Side-chain replacements in a minibinder against a Bacteroidota ankyrin repeat protein

The target was an ankyrin repeat domain-containing protein from Bacteroidota, possibly a single domain of it.

Target sequence: MKRSQFIKGLGLGASALVVAPNTILGQEDKPAPYQKDIVQQFVGAGHRDLDKVKELLAEFPNLIYSSHDWGNGDFETAIGAGGHVGFKEMVNFLIDAGARPTLHALTMLGKTDLVKPVLEAYPQMLNTLGPHGFTFLHHAQRGKEDAAELLAYFESKGMKEIKIALK

The site spanned helices and adjoining loops, mixing aromatic and aliphatic side chains with polar and charged ones. The binder was an 89-residue miniprotein that initially met it through helices 2 and 3.

Starting binder: SVEDELVEELLRMVAELMSKGEAVYMYIGDIVDKYIERVEERLGVRLTDKEKYELSDIVMDLVIEIDKKSSDVEAVEEILREFLRRLRE

Structure prediction before any mutation:
């Protein structure tokens, strides 16, 4: 049926054709969700593979906002993945690209002036968990020297656990 | 030595997990928990909370360097050996 240009170029400036009609914009349903496999690949790459993260964002820019459920509500974002492993270049890249930072990832980066005021205002958040059940103490430890001040802060609050199993 | 045996045991645990691909980082906390138990059993000690998260940090560094195929793997193995020796004292 369709000829190479007239129909398909629709919308496309075609000339030939055709293009048929490829342009029923005001009548279409919402776009499909991203495939779960692509989201999983993106979030997984956040642990270890900056080139893959960049490649996937070039094709699917809205992955920057995505979250993957590894099972039983263990949700992770790519920035959270970089956060709990201590991958500073990944986390900084994702922030610059528009990802929402988390308090846990900012803790790993050693951003005391961004993290501590929030935890002082909402002390109950000291117990909130990052991906896979990793605690604030864990994230400060993975930040090494950059997060030494926050590590001391969490130790002063009596934190002792690096991971608490998710329910 | 017992330290060499414990390092080799961790390397085998990590290698098995790496064979499962992207899931390594999902289970890295479980590896840490199991290894702490093995260290306590083999050395006849009980680790303090500080020793547990020091060991956790070394294990995570090792997993990451192995995953990156880094030349730093051997340096982290030596850090682990020294840590284990200190536990016996």
């Amino acid at each position: 049926m369709k000829r190479s240009q007239f129909i398909k170029g629709l919308g496309l400036g075609a000339s030939a054709l055709v293009v048929a009609p490829n342009t029923i914009l005001g009548q279409e349903d919402k776009p499909a969700p991203y495939q779960k496999d692509i989201v999983q690949q993106f979030v997984g790459a956040g642990h270890r593979d900056l080139d893959k993260v960049k490649e996937l964002l070039a094709e699917f820019p809205n992955l920057i906002y995505s979250s993957h459920d590894w099972g039983n509500g263990d949700f992770e974002t790519a920035i959270g993945a970089g956060g709990h492993v201590g991958f500073k270049e990944m986390v900084n890249f994702l922030i610059d690209a528009g990802a929402r930072p988390t308090l846990h990832a900012l803790t790993m980066l050693g951003k005391t002036d961004l993290v501590k005021p929030v935890l002082e205002a909402y002390p109950q958040m000291l117990n909130t968990l990052g991906p896979h059940g990793f605690t604030f103490l864990h994230h400060a430890q993975r930040g090494k020297e950059d997060a030494a001040e926050l590590l001391a802060y969490f130790e002063s609050k009596g934190m002792k656990e690096i991971k608490i199993a998710l329910k | 030595s017992v330290e060499d045996e414990l390092v080799e045991e961790l390397l085998r645990m990590v290698a098995e997990l790496m064979s499962k691909g992207e899931a390594v980082y999902m289970y890295i906390g479980d590896i840490v928990d199991k290894y702490i138990e093995r260290v306590e059993e083999r050395l006849g000690v009980r680790l303090t909370d500080k020793e547990k998260y020091e060991l956790s940090d070394i294990v995570m560094d090792l997993v990451i360097e192995i995953d990156k195929k880094s030349s730093d793997v051997e340096a982290v193995e030596e850090i682990l050996r020294e840590f284990l020796r200190r536990l016996r004292e």

All structures and effects on binding were computed, and none was tested experimentally. Every replacement was in the binder, and each variant was built on and compared with the best design so far.

1. Binding was evaluated for A23→N, which was predicted to neither help nor hurt. This loop alanine had no steady target contact, whereas asparagine rested against target W70. Elsewhere, binder D30 lost its salt bridge to target K163, possibly offsetting the gain. The starting design was retained.

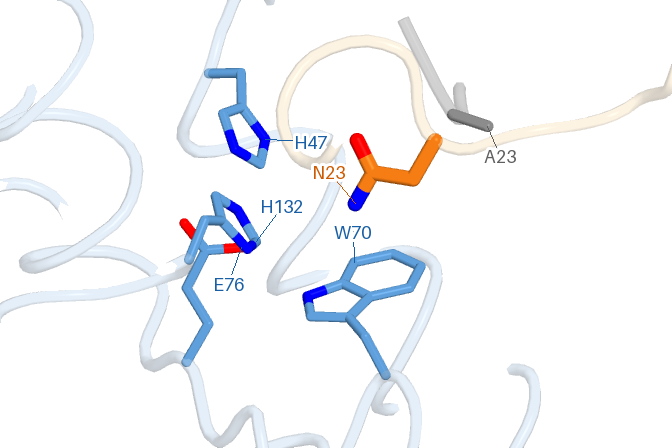
A23→N, with the old side chain in gray, the new one in orange, and target H47, W70, E76 and H132 in blue. Here and below, any dashes link polar atoms that lie close in one sampled model; some don't hold up in repeat predictions, and the text doesn't count them.

2. For binding to the target, A23→N with Y53→R was predicted to be beneficial. N23 again met target W70. In helix 3, arginine preserved tyrosine's packing against target L137, Q141 and I162 and turned a hydrogen bond with E155 into a salt bridge. Since A23→N alone had been neutral, the gain probably came from arginine, whose long chain can pack while its tip pairs with an acid. Both replacements were carried forward.

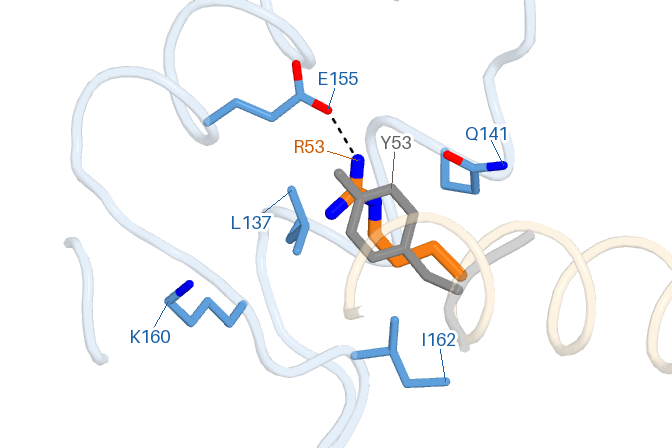
Y53→R with target L137, Q141, E155, K160 and I162.

3. For modeled binding, D30→E in helix 2 was inconsequential. Both acids formed a salt bridge with target K163, suggesting that the flexible lysine could accommodate either length. D30 stayed.

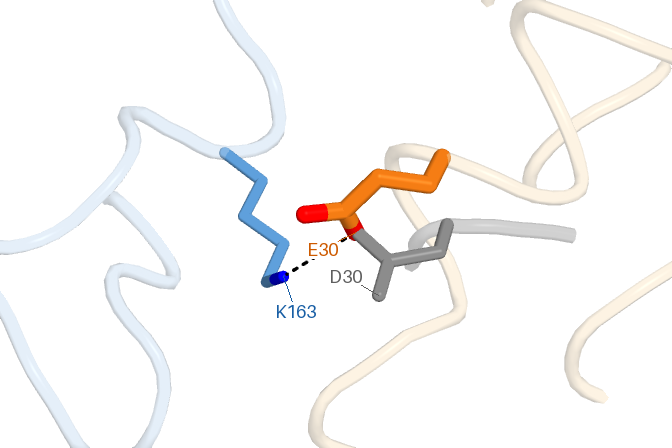
D30→E with target K163.

4. Binding was evaluated for D57→L in helix 3, which was predicted to hurt. Aspartate had formed salt bridges with target R142 and K144, made a backbone hydrogen bond to R142 and packed against Q141. Leucine, similar in shape but uncharged, kept only the packing, so the lost polar contacts were the likely cost. It was dropped.

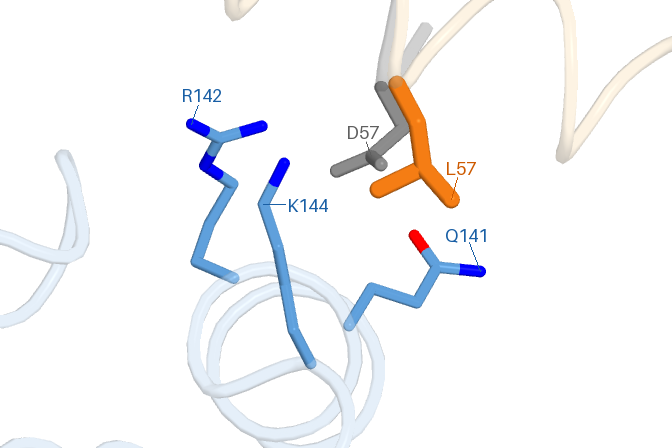
D57→L with target Q141, R142 and K144.

5. For binding to the target, M60→Y with D61→H, both in helix 3, was predicted to be strongly detrimental. Methionine had lain against target R142; tyrosine instead reached H84, V85, F134 and H138, hydrogen-bonding to H84. Histidine lost D61's salt bridges to target R142 and K144 and found no steady partner. The lost charge may have outweighed the added packing, although the two effects were not separated. Neither replacement was kept.

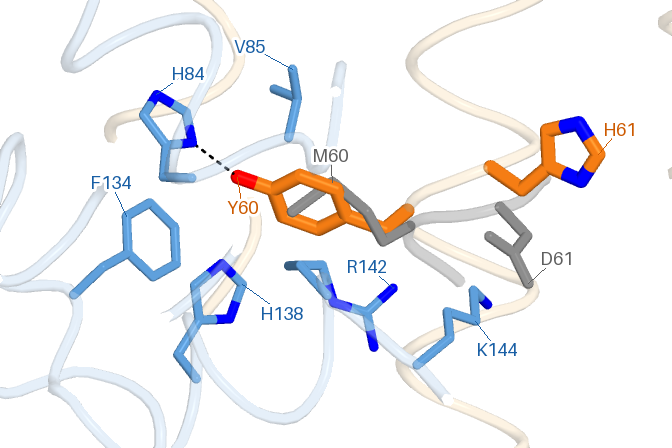
M60→Y and D61→H with target H84, V85, F134, H138, R142 and K144.

6. For predicted binding, Y25→N with D61→N was very harmful. In helix 2, Y25 had packed against target H47, R48 and V85, while D61 had paired with target R142 and K144. The variant could not be placed reliably on the target, leaving its contacts unknown. Removing an aromatic ring and a charge together may have weakened two anchors at once. The pair was discarded.

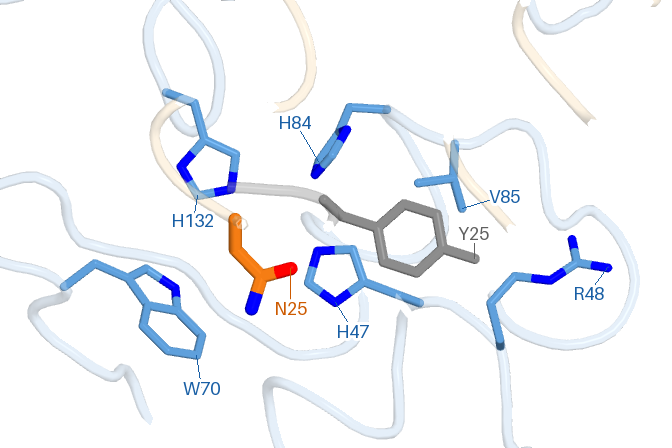
Y25→N with target H47, R48, W70, H84, V85 and H132.

7. Binding was evaluated for K69→G, which neither helped nor hurt in the model. Neither residue at this loop position made lasting contact with the target, consistent with the side chain contributing little. K69 remained.

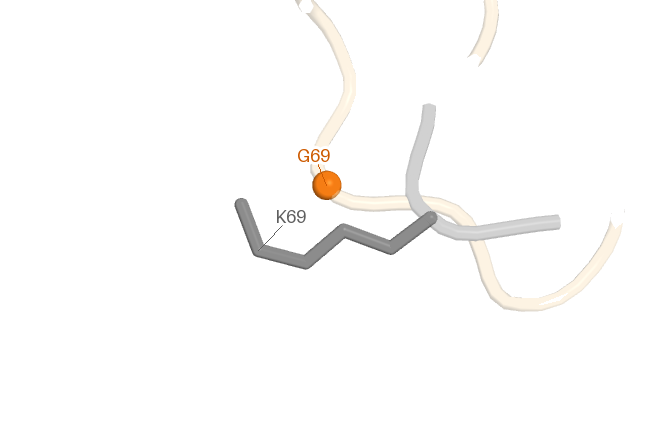
K69→G, with no target residue near enough to be drawn.

8. For binding to the target, D61→Q was predicted to be detrimental. The salt bridges to target R142 and K144 gave way to a hydrogen bond with R142. With position 61 changed on its own, the result suggested that a neutral amide could not stand in for an acid beside these basic residues. D61 was retained.

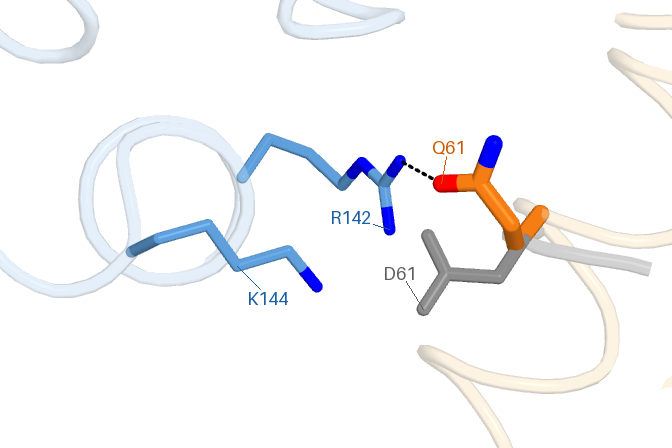
D61→Q with target R142 and K144.

9. For computed binding, D57→W was harmful. Tryptophan lost aspartate's salt bridges and only grazed target Q141 and R142. The binder also shifted, bringing its R53 near the like charge of target K160. Both bulk and lost charge may have contributed, and the variant was set aside.

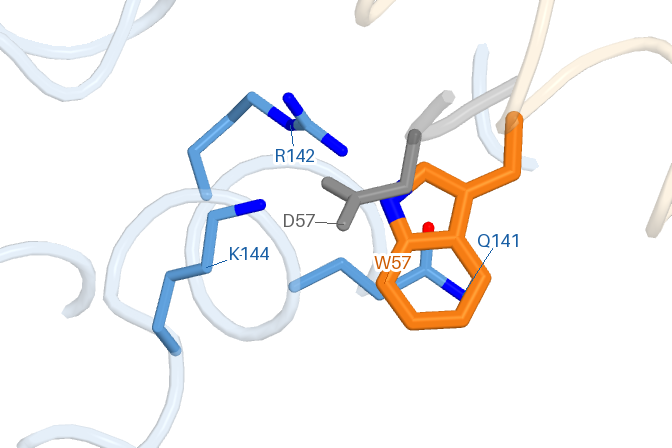
D57→W with target Q141, R142 and K144.

10. Binding was evaluated for D57→T, which hurt in the prediction. Threonine made only glancing contact with target Q141 and R142 and could form no salt bridge. Being small and polar was apparently not enough here, so aspartate stayed.

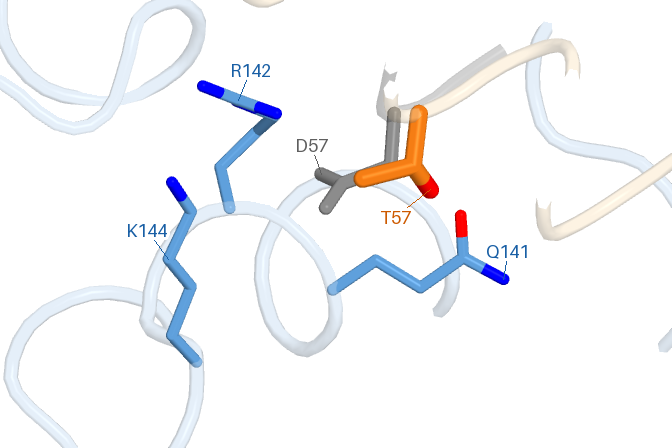
D57→T with target Q141, R142 and K144.

11. For binding to the target, R53→S with D67→Q was predicted to be detrimental. Serine hydrogen-bonded to target Q141 and still touched I162, but lost the L137 packing and the E155 salt bridge. Further along helix 3, glutamine stayed against target R48 without aspartate's salt bridge. Either lost charge pair could have mattered, and neither replacement was adopted.

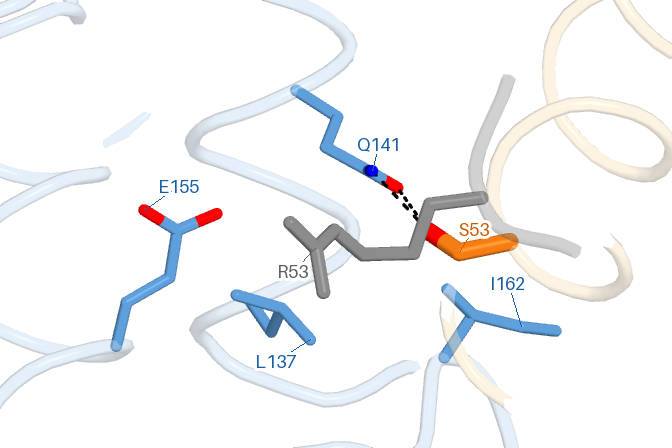
R53→S with target L137, Q141, E155 and I162.

12. For modeled binding, I64→L in helix 3 was inconsequential. Isoleucine had brushed target V85 and R142, while leucine packed more fully against V85. The two similar hydrophobic side chains seemed to serve equally well, and I64 was retained.

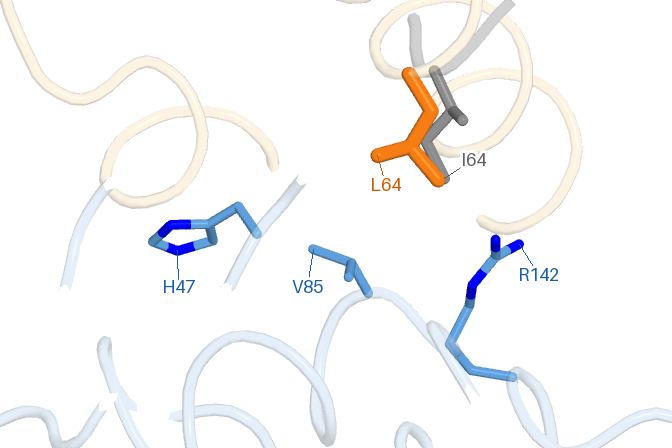
I64→L with target H47, V85 and R142.

13. Binding was evaluated for D49→K in helix 3, which was predicted to hurt. Aspartate had packed against target K160 and formed a salt bridge with it, whereas lysine hardly reached it. The charge reversal probably exchanged attraction for repulsion, and it was not kept.

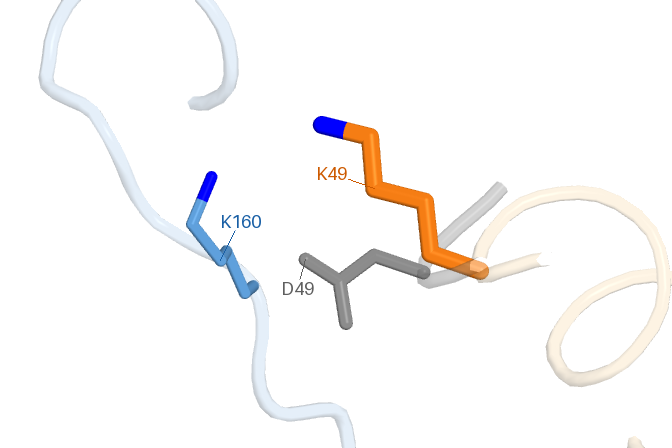
D49→K with target K160.

14. For binding to the target, D57→Y was predicted to be strongly detrimental. Tyrosine hydrogen-bonded to target Q141 and packed against Q141 and I162, but gave up the salt bridges to R142 and K144. The new contacts apparently did not compensate, though it was unclear why the penalty exceeded that for tryptophan. D57 stayed.

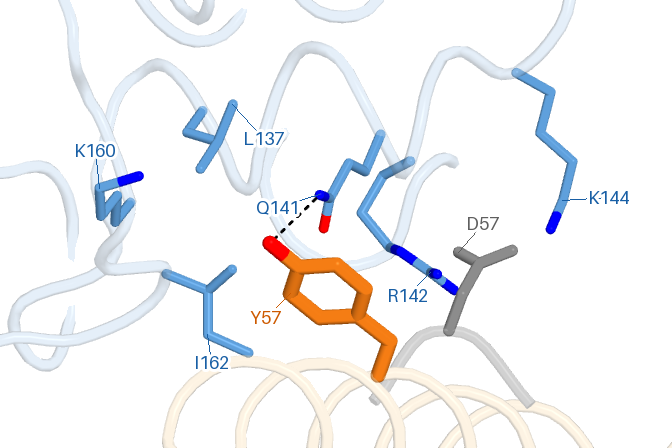
D57→Y with target L137, Q141, R142, K144, K160 and I162.

15. For predicted binding, M26→A in helix 2 was beneficial. Methionine had touched target W70 and H132. Alanine kept only the W70 contact, while neighboring binder Y25 gained a backbone hydrogen bond to target H132. The smaller side chain may have let the helix settle against that target loop. This became the best design so far.

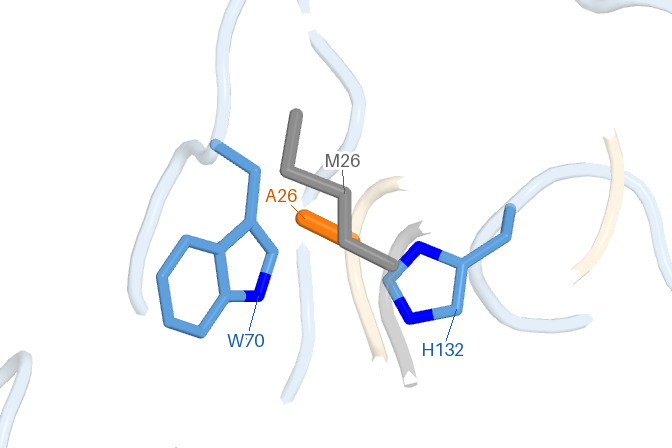
M26→A with target W70 and H132.

16. Binding was evaluated for D57→E, which hurt in the model. Glutamate kept the packing against target Q141 and the salt bridge to K144, but lost both the salt bridge and the backbone hydrogen bond to R142. With charge unchanged, the extra length seemed to spoil the geometry. The replacement was dropped.

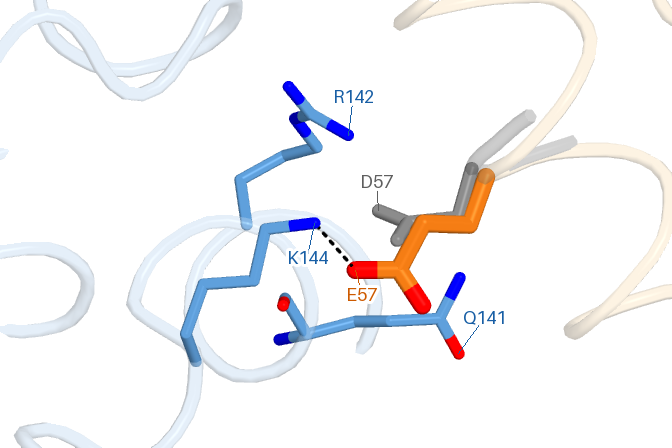
D57→E with target Q141, R142 and K144.

17. For binding to the target, L10→A in helix 1 was predicted to be beneficial. Neither residue had a steady target contact. Elsewhere, binder N23 gained a hydrogen bond to target Q40, and binder M60 packed against target H138. An adjustment among the binder's helices was possible, but the contacts offered no direct explanation. The replacement was kept.

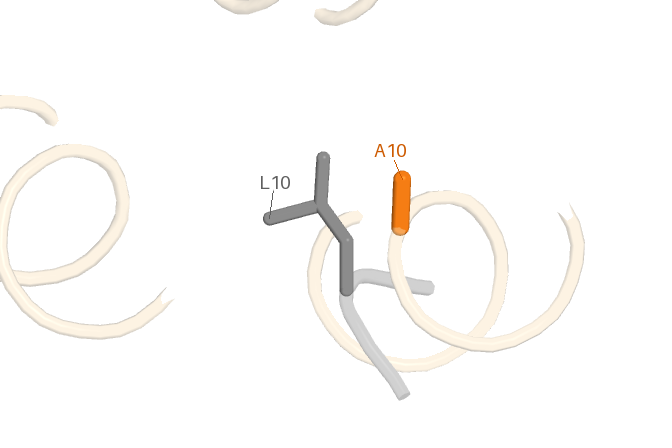
L10→A, with no target residue near enough to be drawn.

The best design overall was variant 17, carrying L10→A, A23→N, M26→A and Y53→R. It was predicted to bind far better than the starting design, and its interface was modeled with confidence.

Final binder: SVEDELVEEALRMVAELMSKGENVYAYIGDIVDKYIERVEERLGVRLTDKEKRELSDIVMDLVIEIDKKSSDVEAVEEILREFLRRLRE

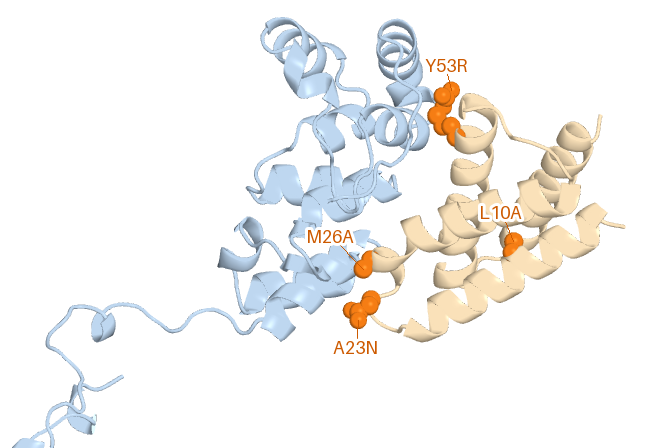
The final complex, with the target in pale blue, the binder in pale orange and the side chains changed from the start as orange spheres.

The predictions favored a binder whose helix 3 complemented the target's charges. Aspartates at binder positions 57 and 61 paired with target R142 and K144. Position 57 appeared to need both the charge and the short reach of aspartate, since leucine, tryptophan, threonine, tyrosine and even glutamate all fared worse. Arginine was favored at binder position 53, packing against target L137, Q141 and I162 while reaching E155. Aspartate was preferred to lysine at binder position 49, beside target K160, although only packing remained there in the final model. Binder D67 paired with target R48 but was never changed alone.

Around these charges, the favored design placed the ring of Y25 against target H47, R48 and V85, and M60 against target V85, H138 and R142, though neither contribution was isolated. Alanine was preferred to methionine at binder position 26, beside target W70, and to leucine at position 10, outside the interface. Conservative exchanges at binder positions 30 and 64 were tolerated. The predictions argued against neutralizing or reversing the acids facing target R142, K144 and K160, and against trading their salt bridges for bulkier packing.